The target is an anti-sigma factor antagonist from Paracoccus. The site spans helices, strands and the loops between them, mixing hydrophobic side chains with charged ones and exposed backbone.

Target sequence: MFRITRPAAGRSCEIRLRTGRLTATNATAFRDQVYDLIDQGEDRLVVDLAAVDFIDSTAISALVGVLKRLGMRGEIVLCGLSGSVAGMFRITRMDKVFPVFADCAAASAALRGRS

The binder is a nanobody, which starts as: EVQLVESGGGVVQPGGSLRLSCAASGFTISDISVYWYRQAAGIERELIARIIGDIATNYVDSVKGRFTISRDNSENTMYLQMNSLRAEDTGLYYCAAGEPRIRLRGDPDYWGQGTLVTVSS

Predicted complex (target, then binder):
């Protein structure tokens, strides 16, 4: 479902989705796996949605759940939103909730800027 | 013109309470995230409380349970209720609003000028 990469610089955890769709069929499983990462101490998350063409309300709820689990102890940022996914974020106002970057390099650089 | 204006700061004894207000003009606070920061003498400004859209409200541990951030969309105003104040809460308090690039590390788009809170016996 996704691949995890930890860049040598900084403390970020890059989560690259390997599915074209994040929906009710897999969003809860994704959320629970990210919860496990947070519980193990990952507090700087980059979620790469470049492979994702479609999301639904369950996917949005999963991302909100991750944000709430992190609280003030960590950050989640997104990158690689396709036109359709970016449109969904704009309509639901999730672009005002999650910081969004063009790609993982930009997102990771932003997380490193205030070490 | 876009402005945030804080008010309600002052001198208070330890254990006391204050309510800070932050009135917004030139934009509508209901659509964006809102924040309170504080700055004690000689240290960097720190984020202490925030409301993220309509989704979440967060506090740093040092104020959790004592401070409450809120907003009144009909008055285009946000508030910080501060209870059980301590000497270490002394500082300049700023309201802020906007879509920061990184919530803990980035700066919001709009800032007030600050209101001073002094907690002393």
């Amino acid at each position: 479902m996704f691949r995890i990469t930890r860049p040598a610089a900084g403390r970020s955890c890059e989560i690259r989705l390997r599915t074209g769709r994040l929906t009710a069929t897999n969003a809860t499983a994704f959320r629970d796996q990210v919860y496990d990462l947070i519980d193990q101490g990952e507090d700087r998350l980059v979620v790469d949605l470049a492979a994702v063409d479609f999301i639904d309300s369950t996917a949005i709820s999963a991302l909100v759940g991750v944000l709430k689990r992190l609280g003030m102890r960590g950050e989640i940022v997104l990158c690689g939103l396709s036109g359709s996914v970016a449109g969904m974020f704009r309509i639901t106002r999730m672009d005002k909730v999650f910081p969004v970057f063009a790609d993982c390099a930009a997102a990771s650089a932003a997380l490193r800027g205030r070490s | 013109e876009v402005q945030l204006v804080e008010s309600g700061g002052g001198v208070v004894q330890p254990g006391g309470s204050l309510r800070l207000s932050c009135a917004a003009s030139g934009f509508t606070i209901s659509d964006i995230s809102v924040y309170w920061y504080r700055q004690a003498a000689g240290i960097e400004r720190e984020l202490i409380a925030r409301i993220i859209g309509d989704i979440a409200t967060n506090y740093v541990d040092s104020v959790k349970g004592r401070f409450t951030i809120s907003r009144d969309n009909s008055e285009n105003t946000m508030y910080l209720q501060m209870n059980s104040l301590r000497a270490e809460d002394t500082g300049l308090y700023y309201c802020a609003a906007g879509e920061p690039r990184i919530r803990l590390r980035g700066d919001p788009d709009y800032w007030g000028q600050g209101t001073l809170v002094t907690v002393s016996s």

Numbering runs sequentially along each chain rather than by an antibody scheme. At the start, the binder's CDR2 loop covers target Val64, Leu67, Lys68, Gly71, Met72, Met94 and Val97. CDR3 reaches target Glu75 and Phe101, and CDR1 meets target Arg93. Nothing here is measured in a lab: both structures and outcomes are computed. Every mutation is made in the binder, on the best design so far, called the current lead.

## Tyrosine at 105

Arg105 in CDR3 has no stable contact with the target, so what does Arg105→Tyr do?

It is predicted to improve binding and becomes the current lead. The tyrosine hydrogen-bonds to the backbone of target Ala110 and Leu111 and lies against Leu111, Gly113 and Arg114. An uncharged side chain probably suits this partly hydrophobic, partly positive patch better.

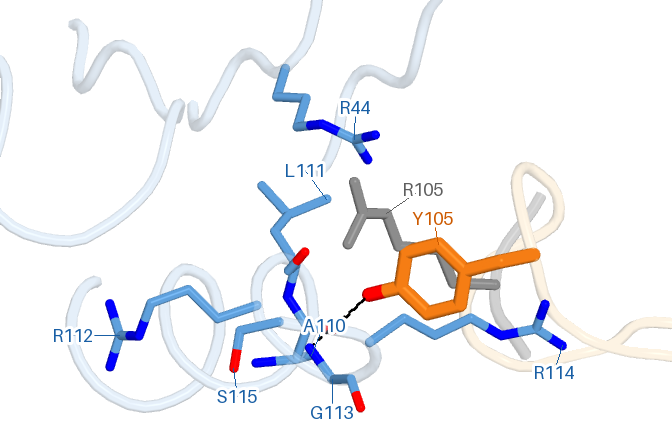
Arg105→Tyr near target Ala110, Leu111 and Arg114, with the old side chain gray, the new one orange and target residues blue. Each close-up shows one of several predicted models, with close polar atoms joined by dashes; the discussion ignores those that don't recur across predictions.

## CDR1 and CDR3 together

Binder Asp31 forms a salt bridge with target Arg93, Ser33 has no steady partner, Arg103 hydrogen-bonds to target Glu75, Lys96 and Val97, and Tyr105 holds its new patch. How does Asp31→Gly/Ser33→His/Arg103→Pro/Tyr105→Arg fare?

It comes out behind in the prediction. His33 gains a hydrogen bond to target Val97's backbone, but the other three positions keep only glancing contacts. Undoing the helpful tyrosine likely explains part of the loss.

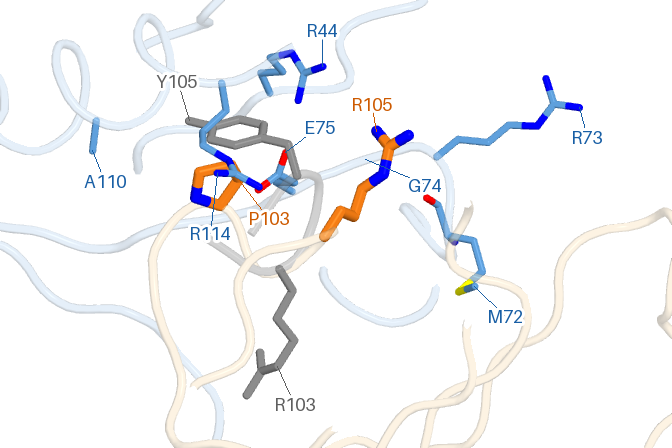
Tyr105→Arg and Arg103→Pro near target Glu75, Ala110 and Arg114.

## A ring at 50

Arg50 in CDR2 hydrogen-bonds to the backbone of target Gly71 and rests on Met72. What follows from Arg50→Tyr?

Predicted binding is about the same, so the arginine stays. Tyrosine loses the hydrogen bond but still covers target Met72, suggesting that this bond is dispensable.

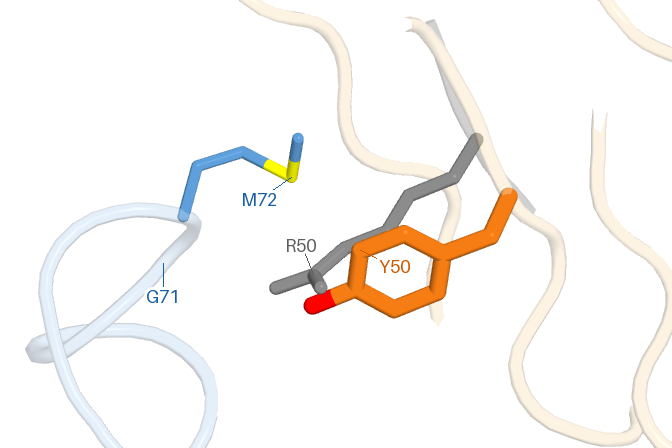
Arg50→Tyr beside target Gly71 and Met72.

## Rearranging charges

Binder Asn58 lies on target Gly71 and Met72, Glu99 grazes target Lys96, and Arg103 bonds to target Glu75, Lys96 and Val97. Does Asn58→Asp/Glu99→Arg/Arg103→Lys help or hurt?

The set is predicted to impair binding. The pose shifts, Arg99 finds no lasting partner, and Lys103 keeps only the backbone bond to target Glu75, while Asp58 packs as before. A positive charge near target Lys96 may be unwelcome.

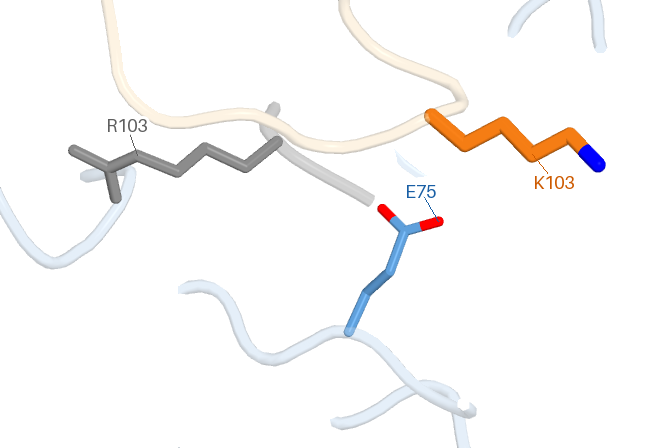
Arg103→Lys beside target Glu75, with the old binder overlaid on the new pose.

## Along CDR2

Binder Gly53 makes no steady contact, Ala56 meets target Lys68, and Asn58 meets target Gly71 and Met72. Where does Gly53→Ala/Ala56→Met/Asn58→Asp land?

This design comes out ahead in the prediction, and all three mutations carry forward. Ala53 reaches target Lys96, Met56 spans target Leu67 and Lys68, and Asp58 stays on target Met72. Added nonpolar surface plausibly helps, though no single mutation can be credited.

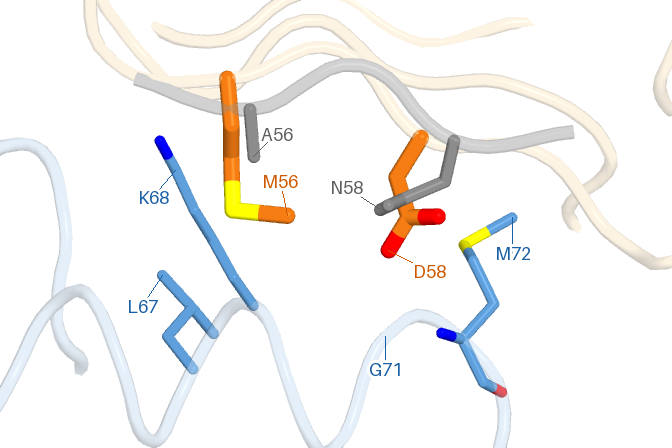
Asn58→Asp and Ala56→Met against target Leu67, Lys68, Gly71 and Met72.

## Aromatics at 52 and 100

Binder Ile52 sits on target Leu67 and Val97, and Pro100 nestles along target Lys96 through Pro99. Binder Tyr59 and Leu104 skim target Met72 and Glu75, respectively. What happens with Ile52→Trp/Tyr59→Arg/Pro100→Phe/Leu104→Ser?

The design falls far behind in the prediction. The binder cannot be placed reliably, so there are no new contacts to interpret. Large rings may not fit where Ile52 and Pro100 sit.

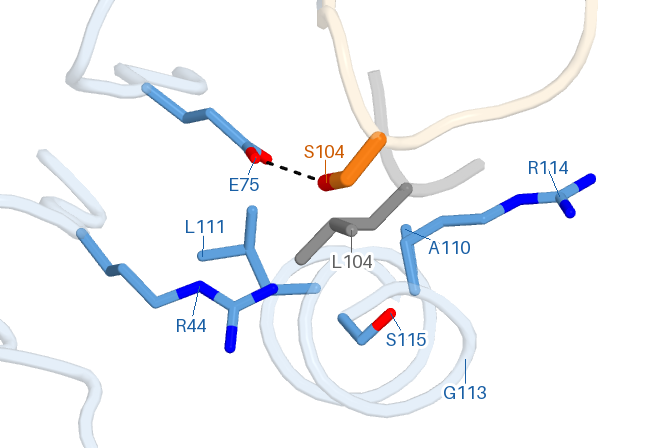
Leu104→Ser with target Arg44, Glu75 and Leu111.

## Rings at 56, 99 and 100

Binder Met56 covers target Leu67 and Lys68, Glu99 now forms a salt bridge with target Lys96, and Pro100 lines target residues 96 to 99. How about Met56→Phe/Glu99→Tyr/Pro100→Trp?

These mutations are predicted to impair binding. Phe56 keeps both partners, but Tyr99 trades the salt bridge for packing and Trp100 retains only target Pro99. The cost probably lies in CDR3, where Ile102 also leaves target Ala110 and Leu111.

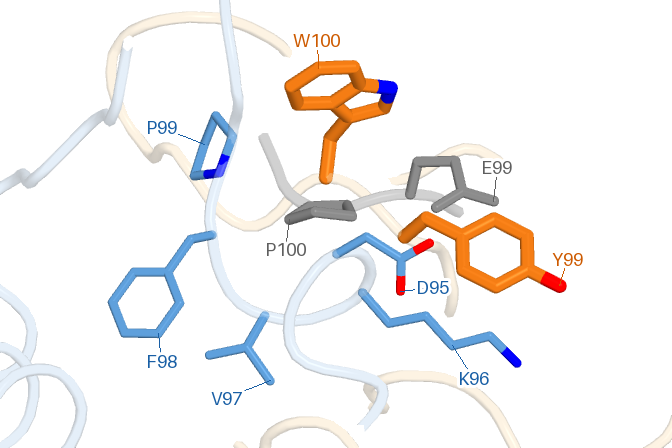
Pro100→Trp and Glu99→Tyr along target Asp95 through Pro99.

## Position 33 and the end of CDR3

Binder Ser33 brushes target Lys96, Tyr105 now only grazes target Ala110, and binder Asp107 and Pro108 lack stable contacts. What comes of Ser33→Asn/Tyr105→Leu/Asp107→Glu/Pro108→Ala?

Together they are predicted to improve binding, and all four join the current lead. Asn33 hydrogen-bonds to target Lys96's backbone, while Leu105 lightly touches target Arg44, Ala110, Leu111 and Gly113. The new bond may contribute; contacts reveal no role for the other two mutations.

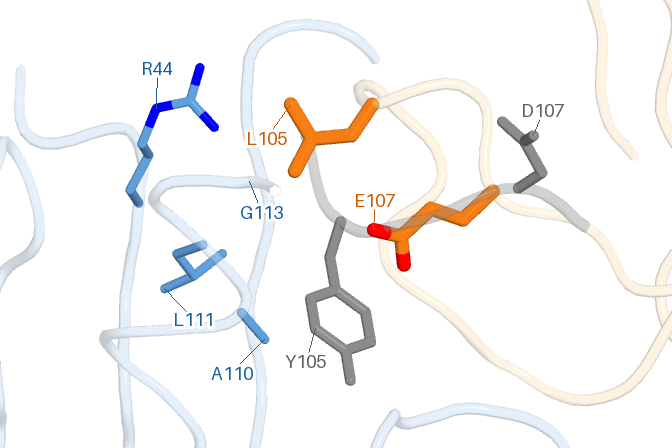
Tyr105→Leu and Asp107→Glu near target Arg44, Ala110 and Leu111, with the old binder overlaid on the new pose.

## Polar residues in three loops

Binder Ser30 has no steady partner, Met56 spans target Leu67 and Lys68, Glu99 pairs with target Lys96, and Pro100 follows target residues 96 to 99. Which way does Ser30→Glu/Met56→Ser/Glu99→Gln/Pro100→Gln go?

It comes out far behind in the prediction. Ser56 loses target Leu67, Gln99 bonds to target Asp95's backbone in place of the salt bridge, and Glu30 and Gln100 hardly touch the target. New polar contacts apparently cannot repay the lost packing and charge pairing.

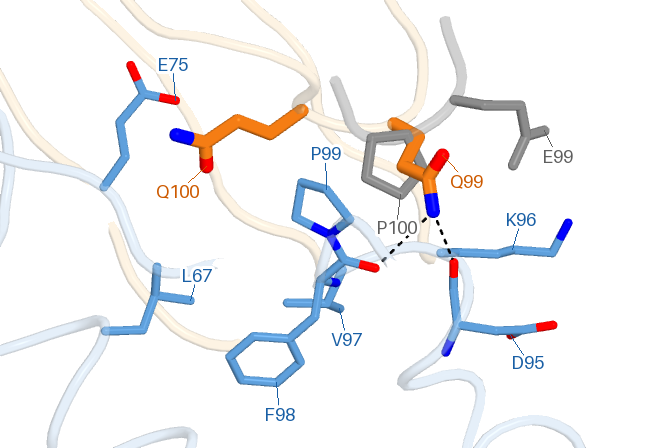
Pro100→Gln and Glu99→Gln near target Asp95, Lys96 and Pro99.

## Size and polarity at 52, 56 and 100

Binder Ile52, Met56 and Pro100 between them cover target Leu67, Lys68 and residues 96 to 99. What does Ile52→Thr/Met56→Trp/Pro100→Glu bring?

Predicted binding is greatly impaired, and no dependable pose emerges. Polar side chains at two hydrophobic contacts are a plausible cause, but the tryptophan cannot be ruled out.

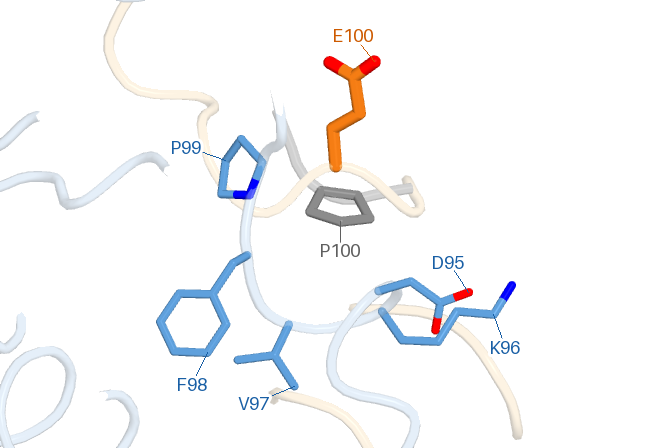
Pro100→Glu near target Asp95 through Pro99, with the variant overlaid on the earlier pose.

## Reshaping CDR2 and CDR3

Binder Ala53 skims target Lys96 and Val97, Asp58 rests on target Met72, and Pro100 lines its usual stretch. Binder Ile102 contacts target Glu75, Phe101, Ala110 and Leu111. How does Ala53→Met/Asp58→Ile/Pro100→Ser/Ile102→Val compare?

It trails the current lead by a wide margin in the prediction. In a shifted pose, Met53 and Ser100 engage target Lys96 and Ile58 covers target Gly71 and Met72, but Val102 has no stable contact. The changes at 100 and 102 may unseat CDR3.

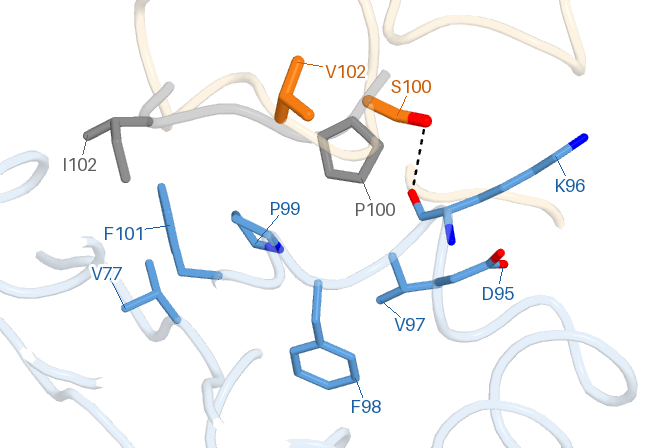
Pro100→Ser and Ile102→Val near target Lys96, Pro99 and Phe101.

## Four charged positions

Binder Arg50 and Asp58 share target Met72, with the arginine also bonding to target Gly71. Binder Asp54 grazes target Arg93, and Arg101 grazes target Glu75 and Pro99. What is the effect of Arg50→Leu/Asp54→Phe/Asp58→Thr/Arg101→Gly?

The design comes out behind in the prediction. Yet Phe54 gains packing against target Arg93, Met94 and Val97, and target Met72 stays covered. Hydrogen bonds are both lost and gained, so the contacts offer no clear explanation.

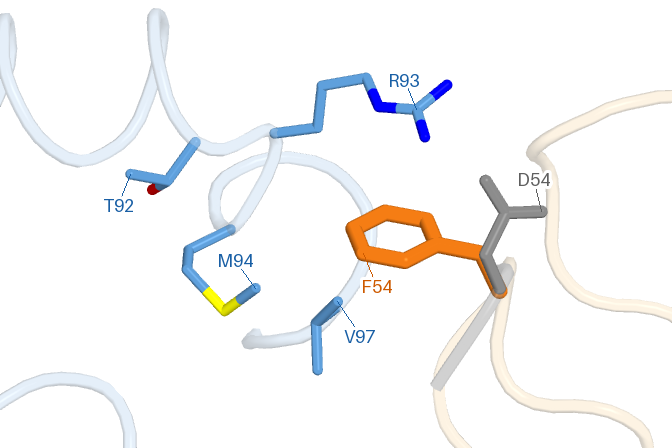
Asp54→Phe beside target Arg93, Met94 and Val97.

## Proline at 103

Binder Arg103 bonds through its backbone to target Glu75, and also to the backbone of target Val97. What does Arg103→Pro do alone?

Predicted binding is essentially unchanged, and the current lead stands. Proline gives up both bonds and leans on target Glu75 instead. Those bonds seem replaceable, which hints that the earlier design containing this proline suffers from its other mutations.

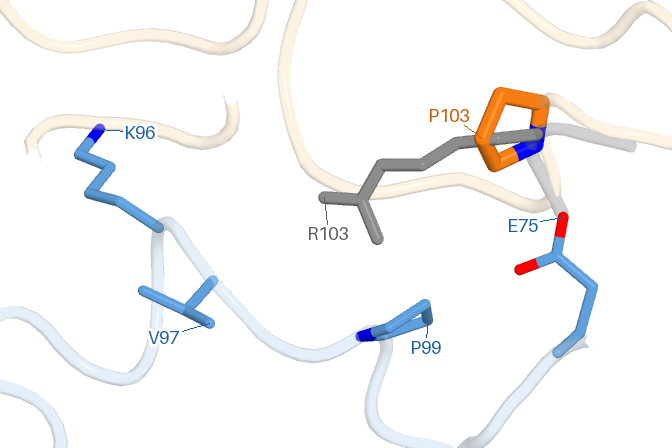
Arg103→Pro near target Glu75 and Val97.

## Positions 58, 101 and 104

Binder Asp58 touches target Met72, and Arg101 brushes target Glu75 and Pro99. Binder Leu104 now lies across target Met72, Gly74 and Glu75, with a backbone bond to the last. Where does Asp58→Asn/Arg101→Trp/Leu104→Ser end up?

It is predicted to impair binding severely. Asn58 keeps its contact and Trp101 stays peripheral, while Ser104 retains the backbone bond but none of the packing. Losing the leucine side chain is a likely cause.

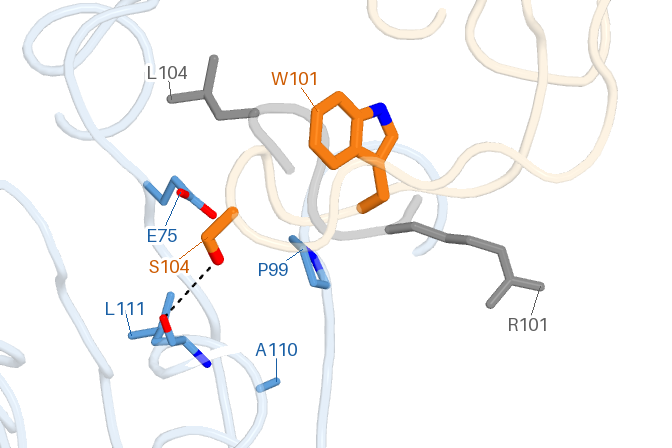
Leu104→Ser and Arg101→Trp near target Glu75 and Pro99, with the old binder overlaid on the new pose.

## Two glycines and an arginine

Binder Asp31 lightly touches target Arg93 and Lys96, Met56 covers target Leu67 and Lys68, and Leu105 skims the patch around target Leu111. What of Asp31→Gly/Met56→Gly/Leu105→Arg?

This one comes out behind in the prediction. Gly31 stays marginal and Gly56 loses both partners, while Arg105 lies against target Arg114. Lost packing and neighboring positive charges could both contribute.

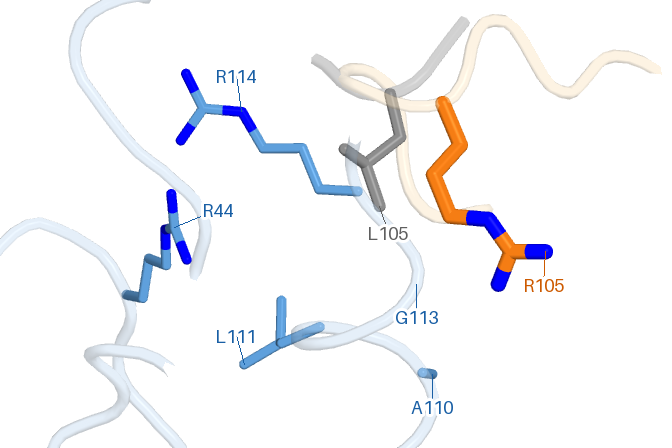
Leu105→Arg near target Arg44, Leu111 and Arg114.

## Position 56 and the middle of CDR3

Binder Met56 meets target Leu67 and Lys68, Pro100 lines target residues 96 to 99, Arg101 skims target Glu75 and Pro99, and Leu104 covers target Met72, Gly74 and Glu75. How does Met56→Trp/Pro100→Met/Arg101→Ser/Leu104→Asn turn out?

The prediction puts it far behind. Trp56 and Ser101 preserve their positions' contacts, but Met100 keeps only target Pro99 and Asn104 merely brushes target Arg114. Lost CDR3 packing again looks responsible.

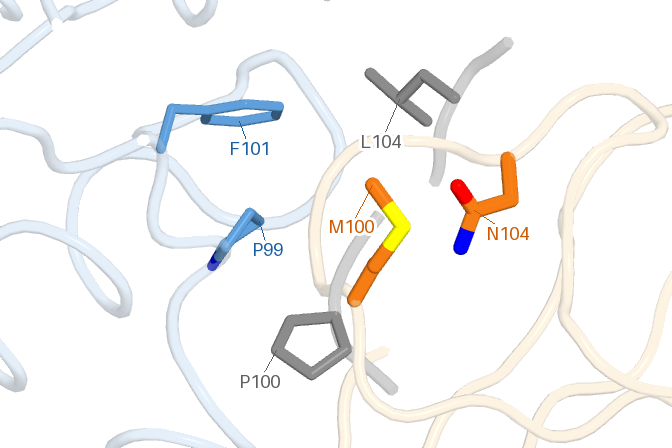
Leu104→Asn and Pro100→Met near target Pro99 and Phe101, with the old binder overlaid on the new pose.

## Three branched side chains

Binder Ile55 sits against target Val64, Met94 and Val97, and Ile102 against target Glu75, Phe101, Ala110 and Leu111. Binder Leu105 grazes the last two. What results from Ile55→Met/Ile102→Val/Leu105→Ser?

Binding is predicted to suffer greatly. Met55 loses target Val97, Val102 loses target Glu75, and Ser105 has no steady contact. Like charges also draw close, including binder Lys64 and target Arg73. Side-chain shape seems to matter as well as hydrophobicity.

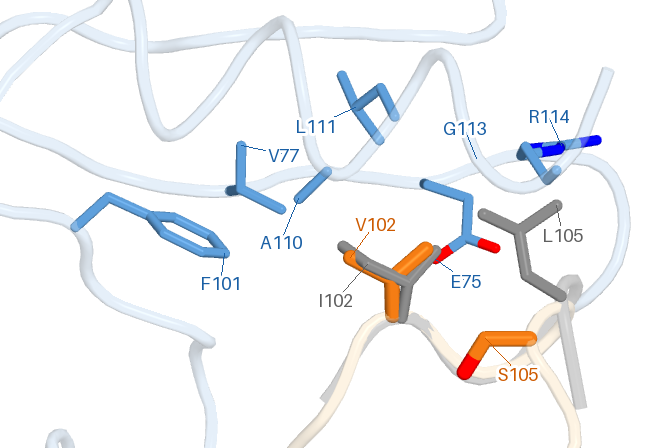
Ile102→Val and Leu105→Ser near target Glu75, Phe101 and Leu111.

## What the predictions favor

The best design carries Ser33→Asn/Gly53→Ala/Ala56→Met/Asn58→Asp/Arg105→Leu/Asp107→Glu/Pro108→Ala. It comes out far ahead of the start in the prediction, with a confidently modelled interface.

Its sequence is: EVQLVESGGGVVQPGGSLRLSCAASGFTISDINVYWYRQAAGIERELIARIIADIMTDYVDSVKGRFTISRDNSENTMYLQMNSLRAEDTGLYYCAAGEPRIRLLGEADYWGQGTLVTVSS

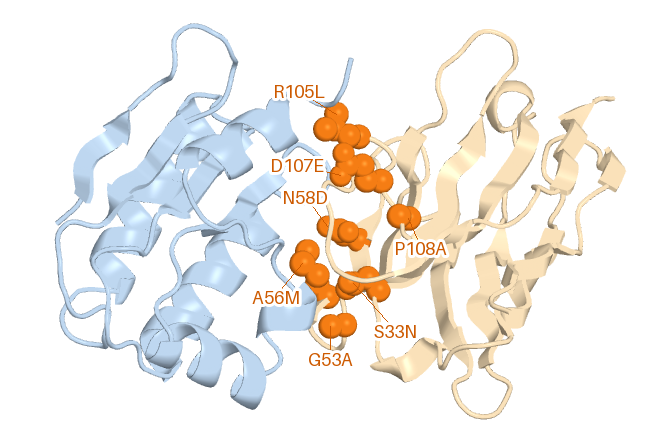
The final complex, with the target pale blue, the binder pale orange and side chains that differ from the start as orange spheres.

The predictions favor closely fitted hydrophobic side chains in two binder loops, though most evidence comes from grouped mutations. In CDR2, Ile52, Ile55 and Met56 cover target Val64, Leu67, Lys68, Met94 and Val97. In CDR3, compact Pro100 follows target residues 96 to 99, Ile102 meets target Phe101, Ala110 and Leu111, and Leu104 joins binder Leu47, Arg50 and Asp58 around target Met72.

Around that core, the favored design gives target Lys96 an acidic partner in binder Glu99 and a hydrogen bond to its backbone from binder Asn33. Binder position 105 does well with tyrosine or leucine, while 50 tolerates tyrosine and 103 tolerates proline.

The predictions disfavor designs that replace binder Pro100 or Glu99, put tryptophan or threonine at 52, shorten Met56 or Ile102, make 104 polar, or return arginine to 105.